Q: A tyrosine next to a lysine, at the end of a helix, marks this site on a bacterial KTSC domain-containing protein. The binder is a 94-residue minibinder.

Target: MKMLIAFGLLFSTPLYADEVDSSIYNCTHKDTSLVRQVMITHQYPGCHVTYIKADETGNKTSKVLWRAQKSTNYCDNKGFDFVEETLQKKYGWVCVDDKNK

Starting binder: SEMLELLKKAIEKENIPPPQREILRESVEIAESVEDPKLQAQLLSLISDAEIYAGDGITLEQMRLLKDAVLALARGEISDEEANAFLAEVFKNN

A model of the two together, with the target as the first chain:
């Protein structure tokens, strides 16, 4: 392992900077070319869920719908419920978890 | 369209104050009157996204602003991108 560990690493590098990990649902609807995404972002110890809309020209708008300061599970539950109950069941979107991207 | 029928059902089932619900009905009626299926889908998506952005509730003023955006988009006075940016601004503090 060729790790660059310099003296003062604990004092001069933000190794303890927030670690960010995201999962994404891509949502489409048969009646339109409009696209929606739901991004569940873990930023230990917290998280947020972002709703992303793309128009036909590729421009995106987004809104953070939920956030938590001390839980990542909160956003997993909120994001999954939003995808299943709101986008899919209420509004007819088909959402796919982008695990292979 | 499936989007239209699902949205009509949703606005009647939601716990929405009567004045706000009436404005939602008017907005859906505007979308229903549009013959272009692409524009109709954009209008229906704009309306459903207001509920999503608002979360727990939409104020009467926010609902009036939503209808203004629906009308402007339906008339071609603004683009879908402009309508969505406006919507995000209306609900930025929700």
């Amino acid at each position: 392992m060729k790790m660059l560990i310099a003296f003062g690493l604990l004092f001069s590098t933000p190794l303890y900077a927030d670690e960010v990990d995201s999962s994404i649902y891509n949502c489409t609807h048969k009646d339109t070319s409009l696209v929606r995404q739901v991004m569940i972002t873990h930023q230990y110890p917290g998280c947020h869920v972002t709703y992303i809309k793309a128009d036909e020209t590729g421009n995106k708008t987004s809104k953070v719908l939920w956030r938590a300061q001390k839980s990542t599970n909160y956003c997993d539950n909120k994001g999954f419920d939003f995808v299943e109950e709101t986008l899919q069941k209420k509004y007819g979107w088909v959402c796919v978890d982008d695990k292979n991207k | 369209s499936e989007m239209l029928e699902l949205l009509k059902k949703a606005i009647e089932k939601e716990n929405i104050p009567p004045p706000q619900r009436e404005i939602l009905r008017e907005s859906v009626e505007i979308a229903e009157s549009v013959e272009d299926p692409k524009l109709q889908a954009q209008l229906l998506s704009l309306i459903s996204d207001a509920e999503i952005y608002a979360g727990d509730g939409i104020t009467l003023e926010q609902m009036r602003l939503l209808k203004d955006a629906v009308l402007a988009l339906a008339r071609g006075e603004i683009s879908d991108e402009e309508a969505n940016a406006f919507l995000a601004e209306v609900f930025k503090n929700n």

How do they meet?

A: That tyrosine, target Y91, lies against binder L6, S48 and I52, while target K90 pairs with binder E14 and E51. On the target's strands, R36, Y51, K53 and K63 face binder D49 and Y53. All structures and outcomes here are computed predictions, unverified by measurement.

Q: Can I order K92→R + N94→K without worrying about losing binding?

A: No, binding is predicted to drop sharply. In the binder's tail, K92 grazes target K63 and N94 makes a backbone hydrogen bond with it. The variant has no reliable docked position. Extra positive charge beside that lysine may repel it, though the two mutations are not separated.

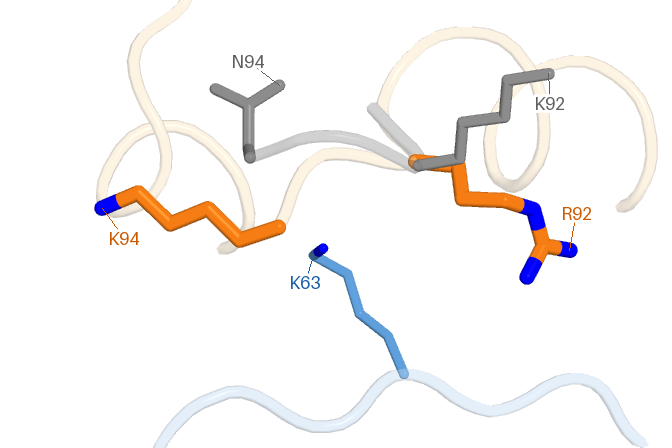
K92→R + N94→K near target K63, with old side chains gray, new ones orange and target residues blue. The close-ups each come from a single predicted structure, whose polar contacts are dashed; a bond that most other predictions lack is treated as absent in the text.

Q: Could D49→S + E81→K boost affinity?

A: No, it is expected to weaken binding greatly. D49, on binder helix 3, forms salt bridges with target R36 and K53 and a hydrogen bond with target Y51, while E81 bonds to target N59. The new complex is too uncertain to read, but serine cannot supply those salt bridges, which is a plausible cause.

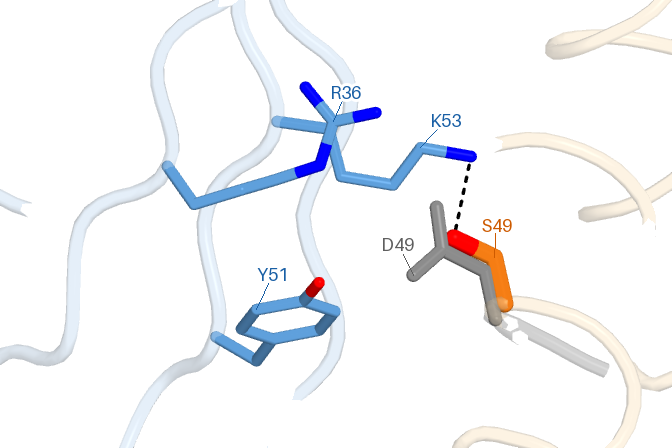
D49→S with target R36, Y51 and K53.

Q: How should A88→L rank against the starting design?

A: Above it in predicted binding, so it becomes the current lead. A88, on binder helix 5, has no lasting contact, whereas leucine reaches target K63. Binder Y53 also gains a hydrogen bond to target K53. A lysine has a long hydrocarbon stem beneath its charge, which probably suits leucine.

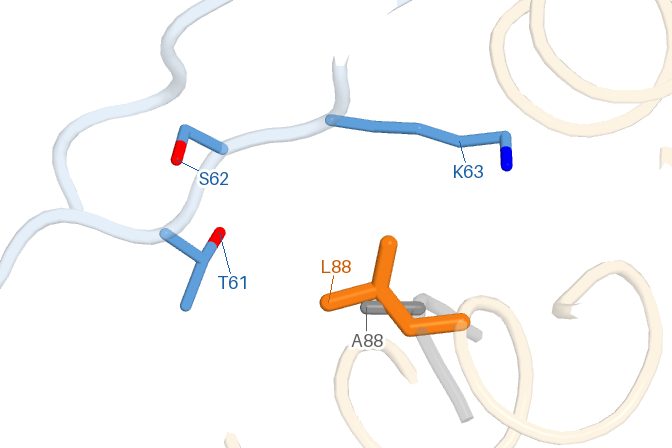
A88→L with target T61, S62 and K63.

Q: Can I add E2→I + E51→K to that lead without losing binding?

A: No, a large drop is expected. Binder E2 pairs with target K30, and E51 pairs with target K90 and hydrogen-bonds to target Y91. No dependable arrangement emerges for the variant. It removes two acids that face lysines and puts a positive charge in place of one, so both mutations may hurt.

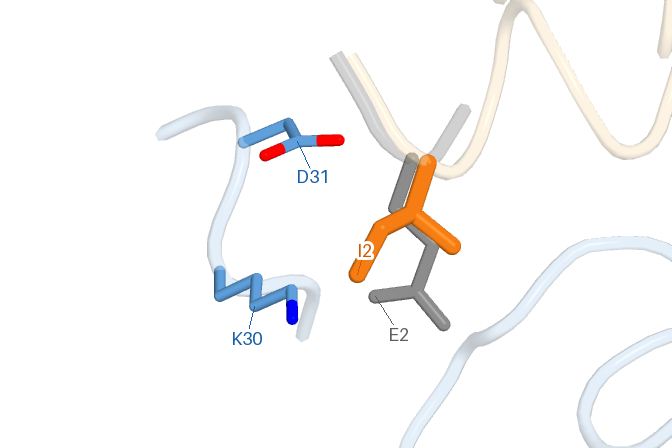
E2→I near target K30 and D31, with the variant laid onto the earlier design's pose.

Q: Could E14→Y + Y53→F strengthen binding?

A: No, the modelled binding is weaker. Tyrosine at 14 gives up the salt bridge to target K90 and finds no steady replacement. Phenylalanine at 53 still rests against target Y51 and K63, but lacks the hydroxyl to bond with target K53. Either lost polar contact could be responsible.

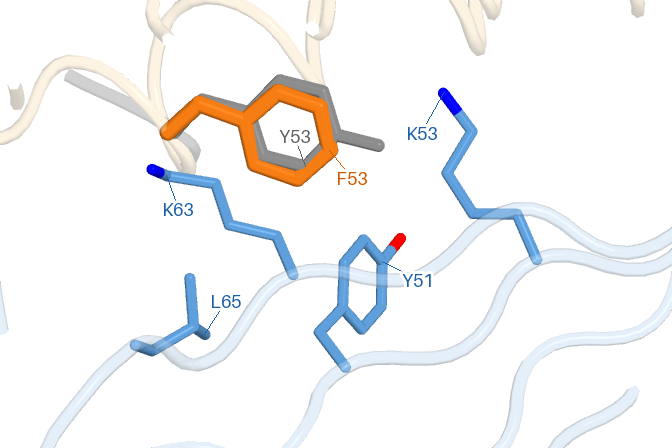
Y53→F with target Y51, K53, K63 and L65.

Q: Where does F91→Q + K92→W rank against the current lead?

A: Far below it, by prediction. Binder F91 has a backbone hydrogen bond with target K63, and K92 brushes the same residue. Neither replacement keeps a stable contact. A backbone bond needs no particular side chain, so its loss suggests that the end of the binder shifts.

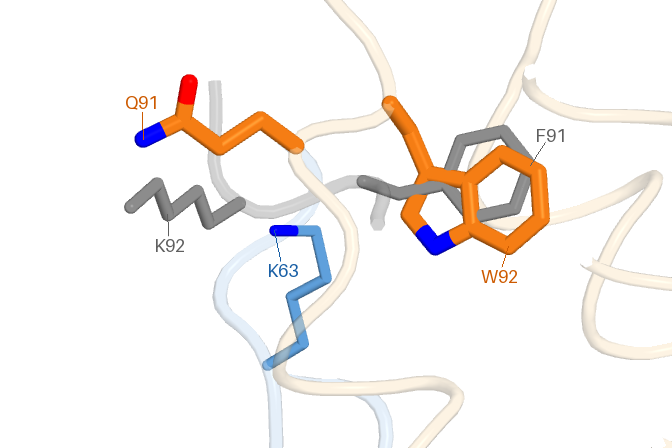
F91→Q + K92→W near target K63.

Q: Can I order Q42→I and expect to keep binding?

A: Yes, predicted binding holds about steady. Glutamine on binder helix 3 only skims target L34, and isoleucine only skims target L34 and E56. Elsewhere, gains such as a bond from binder N84 to target T61 may offset losses such as L6's packing against target Y91. The mutation is not carried forward.

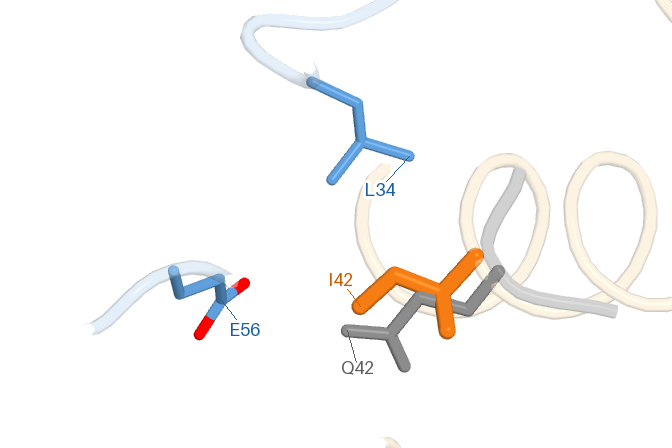
Q42→I with target L34 and E56.

Q: Could L7→G + E51→A raise affinity?

A: No, predicted affinity falls a great deal. Binder L7 leans on target Y91, and E51 engages target K90 and Y91. With both side chains cut back, the binder cannot be placed with confidence. Glycine also tends to destabilize helices, so a loosened helix 1 may add to the lost contacts.

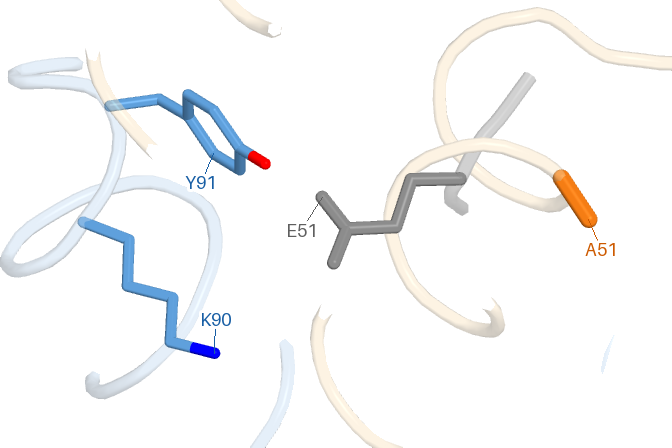
E51→A with target K90 and Y91.

Q: How does A10→E + Y53→D compare with the current lead?

A: Its computed binding is far weaker. Position 10 touches target K90 either way. Aspartate at 53 gains a salt bridge to target K53 but gives up the ring's packing on target Y51. Meanwhile, binder D49 and N84 lose their bonds to target K53, and E51 loses its bridge to target K90. The new acid may compete for a lysine that already has partners.

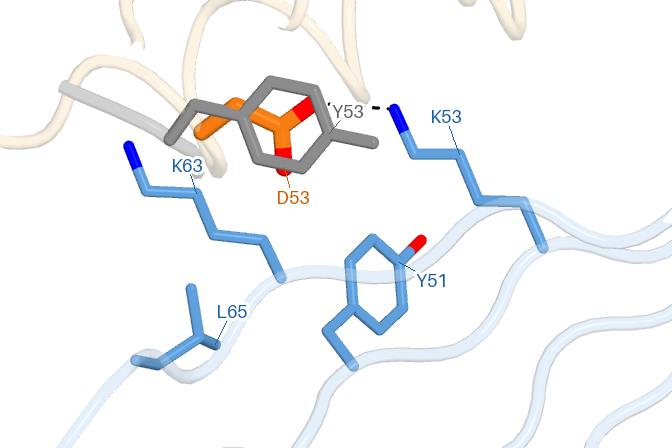
Y53→D with target Y51, K53, K63 and L65.

Q: Can I order F91→D without risking binding?

A: No, binding is expected to fall steeply. The backbone hydrogen bond with target K63 gives way to a salt bridge, which looks attractive, so the contacts do not explain this round. Perhaps phenylalanine supports the binder's own fold, or aspartate, a poor helix former, frays helix 5.

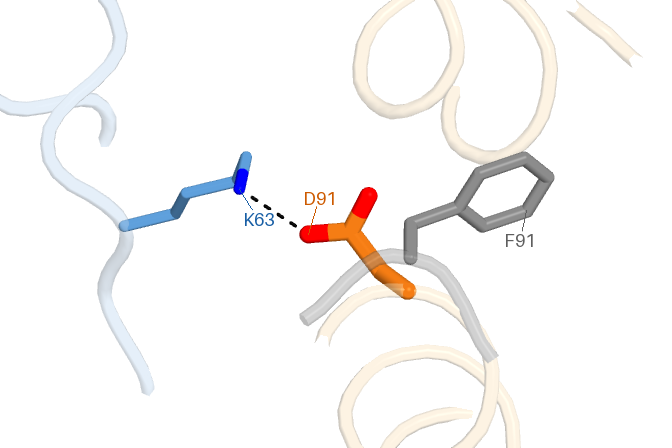
F91→D beside target K63.

Q: Could L6→Y + D49→N tighten binding?

A: No, much weaker binding is predicted. Binder L6 sits against target Y91 and D49 bridges target R36 and K53, but the variant's contacts cannot be trusted. Asparagine keeps aspartate's shape without its charge, which again suggests that the charge matters, although a bulky tyrosine at 6 could also crowd the interface.

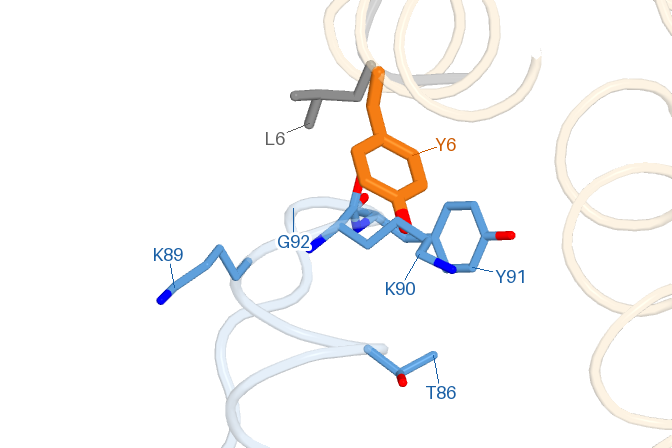
L6→Y near target T86, K90 and Y91, with the variant laid onto the earlier design's pose.

Q: Where should Y53→L + F91→E be ranked?

A: Far below the current lead in modelled binding. It replaces the ring lying against target Y51 and K63, along with the phenylalanine that shares a backbone bond with target K63, and no clear binding mode remains. An acid at 91 already fares badly alone, so the leucine's share is unknown.

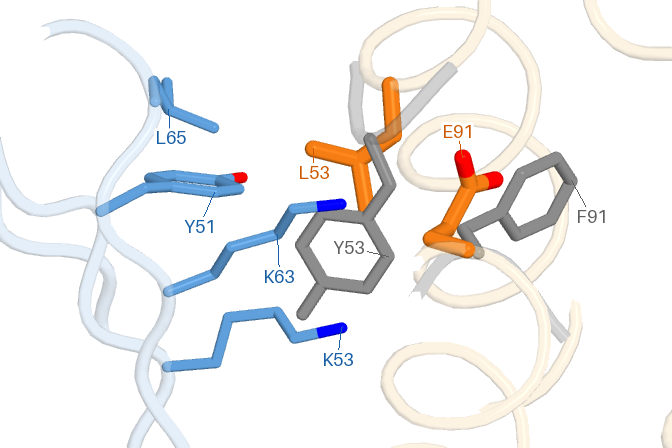
Y53→L + F91→E with target Y51, K53, K63 and L65.

Q: Can I order Y53→V + N94→Q without giving up binding?

A: No, a severe loss is predicted. Binder Y53 and N94 both contact target K63 in the lead, while the variant's placement is unresolved. Valine is short, disfavors helices and has no hydroxyl for target K53, making it the likelier cause, though this round does not isolate it.

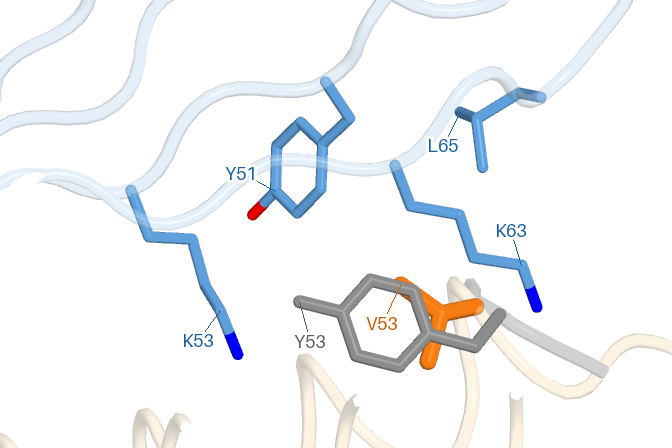
Y53→V with target Y51, K53, K63 and L65.

Q: Could S45→A boost affinity?

A: No, computed binding stays about level. On binder helix 3, serine and alanine alike make only glancing contact with target L34 and R36, so the hydroxyl appears to contribute little. The current lead keeps serine.

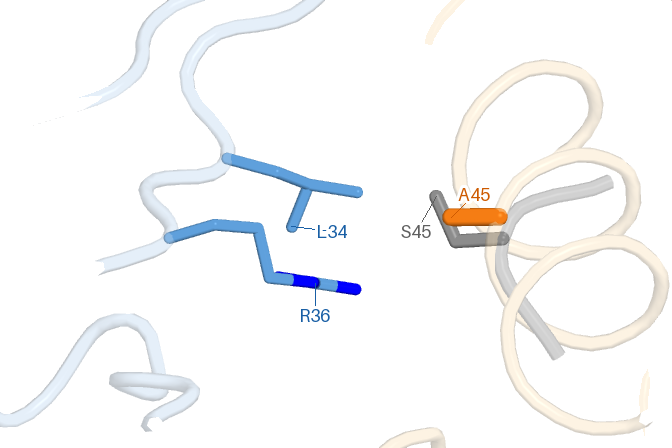
S45→A with target L34 and R36.

Q: How should S48→I + D80→L rank against the current lead?

A: Above it in predicted binding, and both mutations join A88→L. Isoleucine at 48 meets target Y91 as serine does, but offers the ring more nonpolar surface. On helix 5, D80 has no steady contact, while leucine just reaches target L34 and D55 and removes a negative charge near the latter. Either could help. The gain comes even though binder E51 loses its bonds to target K90 and Y91, and I52 leaves target T86.

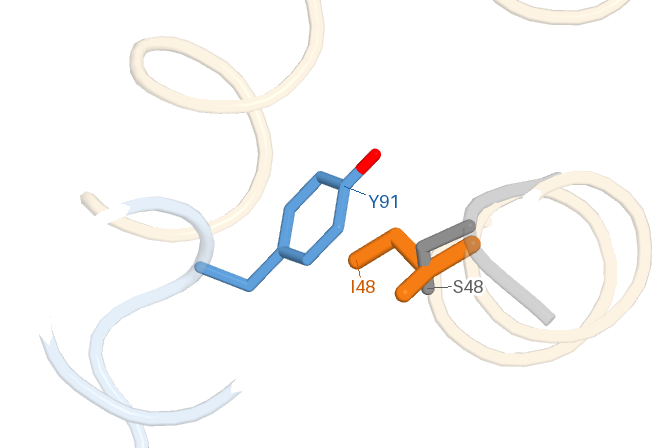
S48→I beside target Y91.

Q: Can I add E81→S + E89→K without worrying about binding?

A: Yes, binding is predicted to improve, and this becomes the current lead. E81 hydrogen-bonds to target N59, whereas serine only grazes target D55. Binder L80 now settles against target L34 and D55, and N84 against target K53. Removing an acid near target D55 may let helix 5 sit closer. Binder position 89 has no steady contact either way, though its charge reversal could contribute.

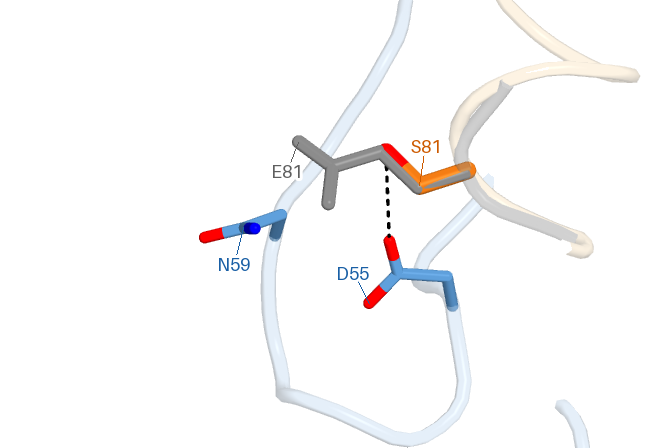
E81→S with target D55 and N59.

Q: Could L87→A increase affinity?

A: No, it is predicted to weaken binding, so leucine stays. L87, on binder helix 5, lightly touches target K53, and alanine loses that touch. So small a contact hardly explains the drop; leucine may also brace the binder's helices.

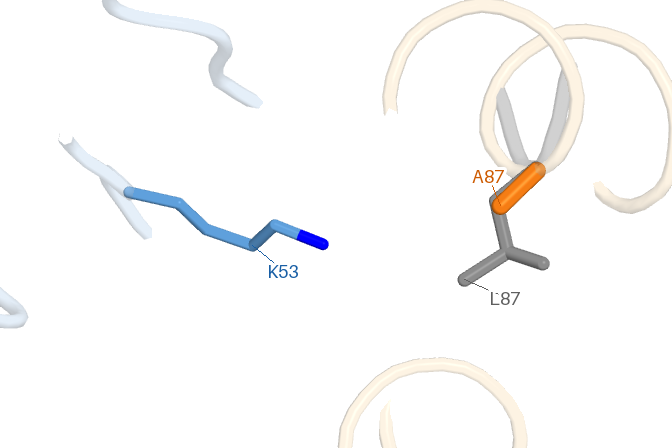
L87→A near target K53.

Q: Which design is best overall?

A: The one carrying S48→I + D80→L + E81→S + A88→L + E89→K. Its predicted binding is far better than the starting design's, and its interface is modelled with confidence.

Final binder: SEMLELLKKAIEKENIPPPQREILRESVEIAESVEDPKLQAQLLSLIIDAEIYAGDGITLEQMRLLKDAVLALARGEISLSEANAFLLKVFKNN

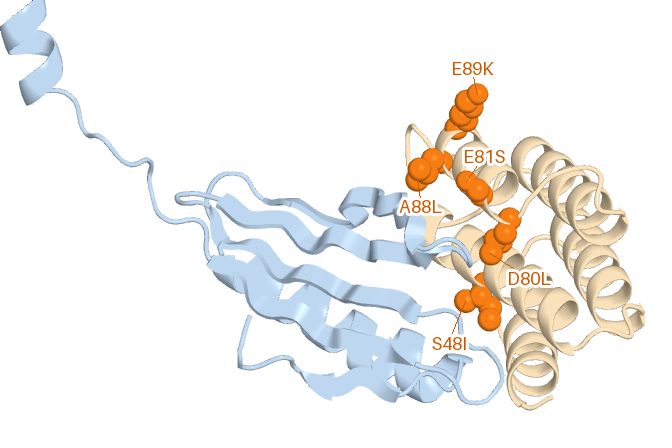
The whole final complex, with the target pale blue, the binder pale orange and side chains that differ from the start as orange spheres.

Q: What does this target want from a binder?

A: The predictions favor a helix 3 with an acid at 49 for target R36 and K53, and a tyrosine at 53 that lies against target Y51 and K63 while bonding to target K53. Beside them, they favor nonpolar side chains: I48 on target Y91, and I52 on target Y51, L65 and F82. The evidence at 48, 49 and 53 comes from paired mutations, and that at 52 from contacts alone.

Along helix 5, they favor leucine at 88 against target T61 and K63, the one gain traced to a single mutation. Leucine at 80 and serine at 81 appear preferable to acids near target D55, with N84 bonding to target K53 and both L87 and F91 retained. Toward the binder's other end, E2 and E14 pair with target K30 and K90, while M3 covers target H29 and L6 covers target Y91.

The predictions argue against neutralizing D49, replacing Y53, making 91 polar, shortening L87 or adding positive charge near target K63. Replacing E51 also calls for caution, although its bonds are absent from the final interface. A new salt bridge is not enough in itself: both variants that gain one by trading an aromatic ring for aspartate are predicted to bind far worse.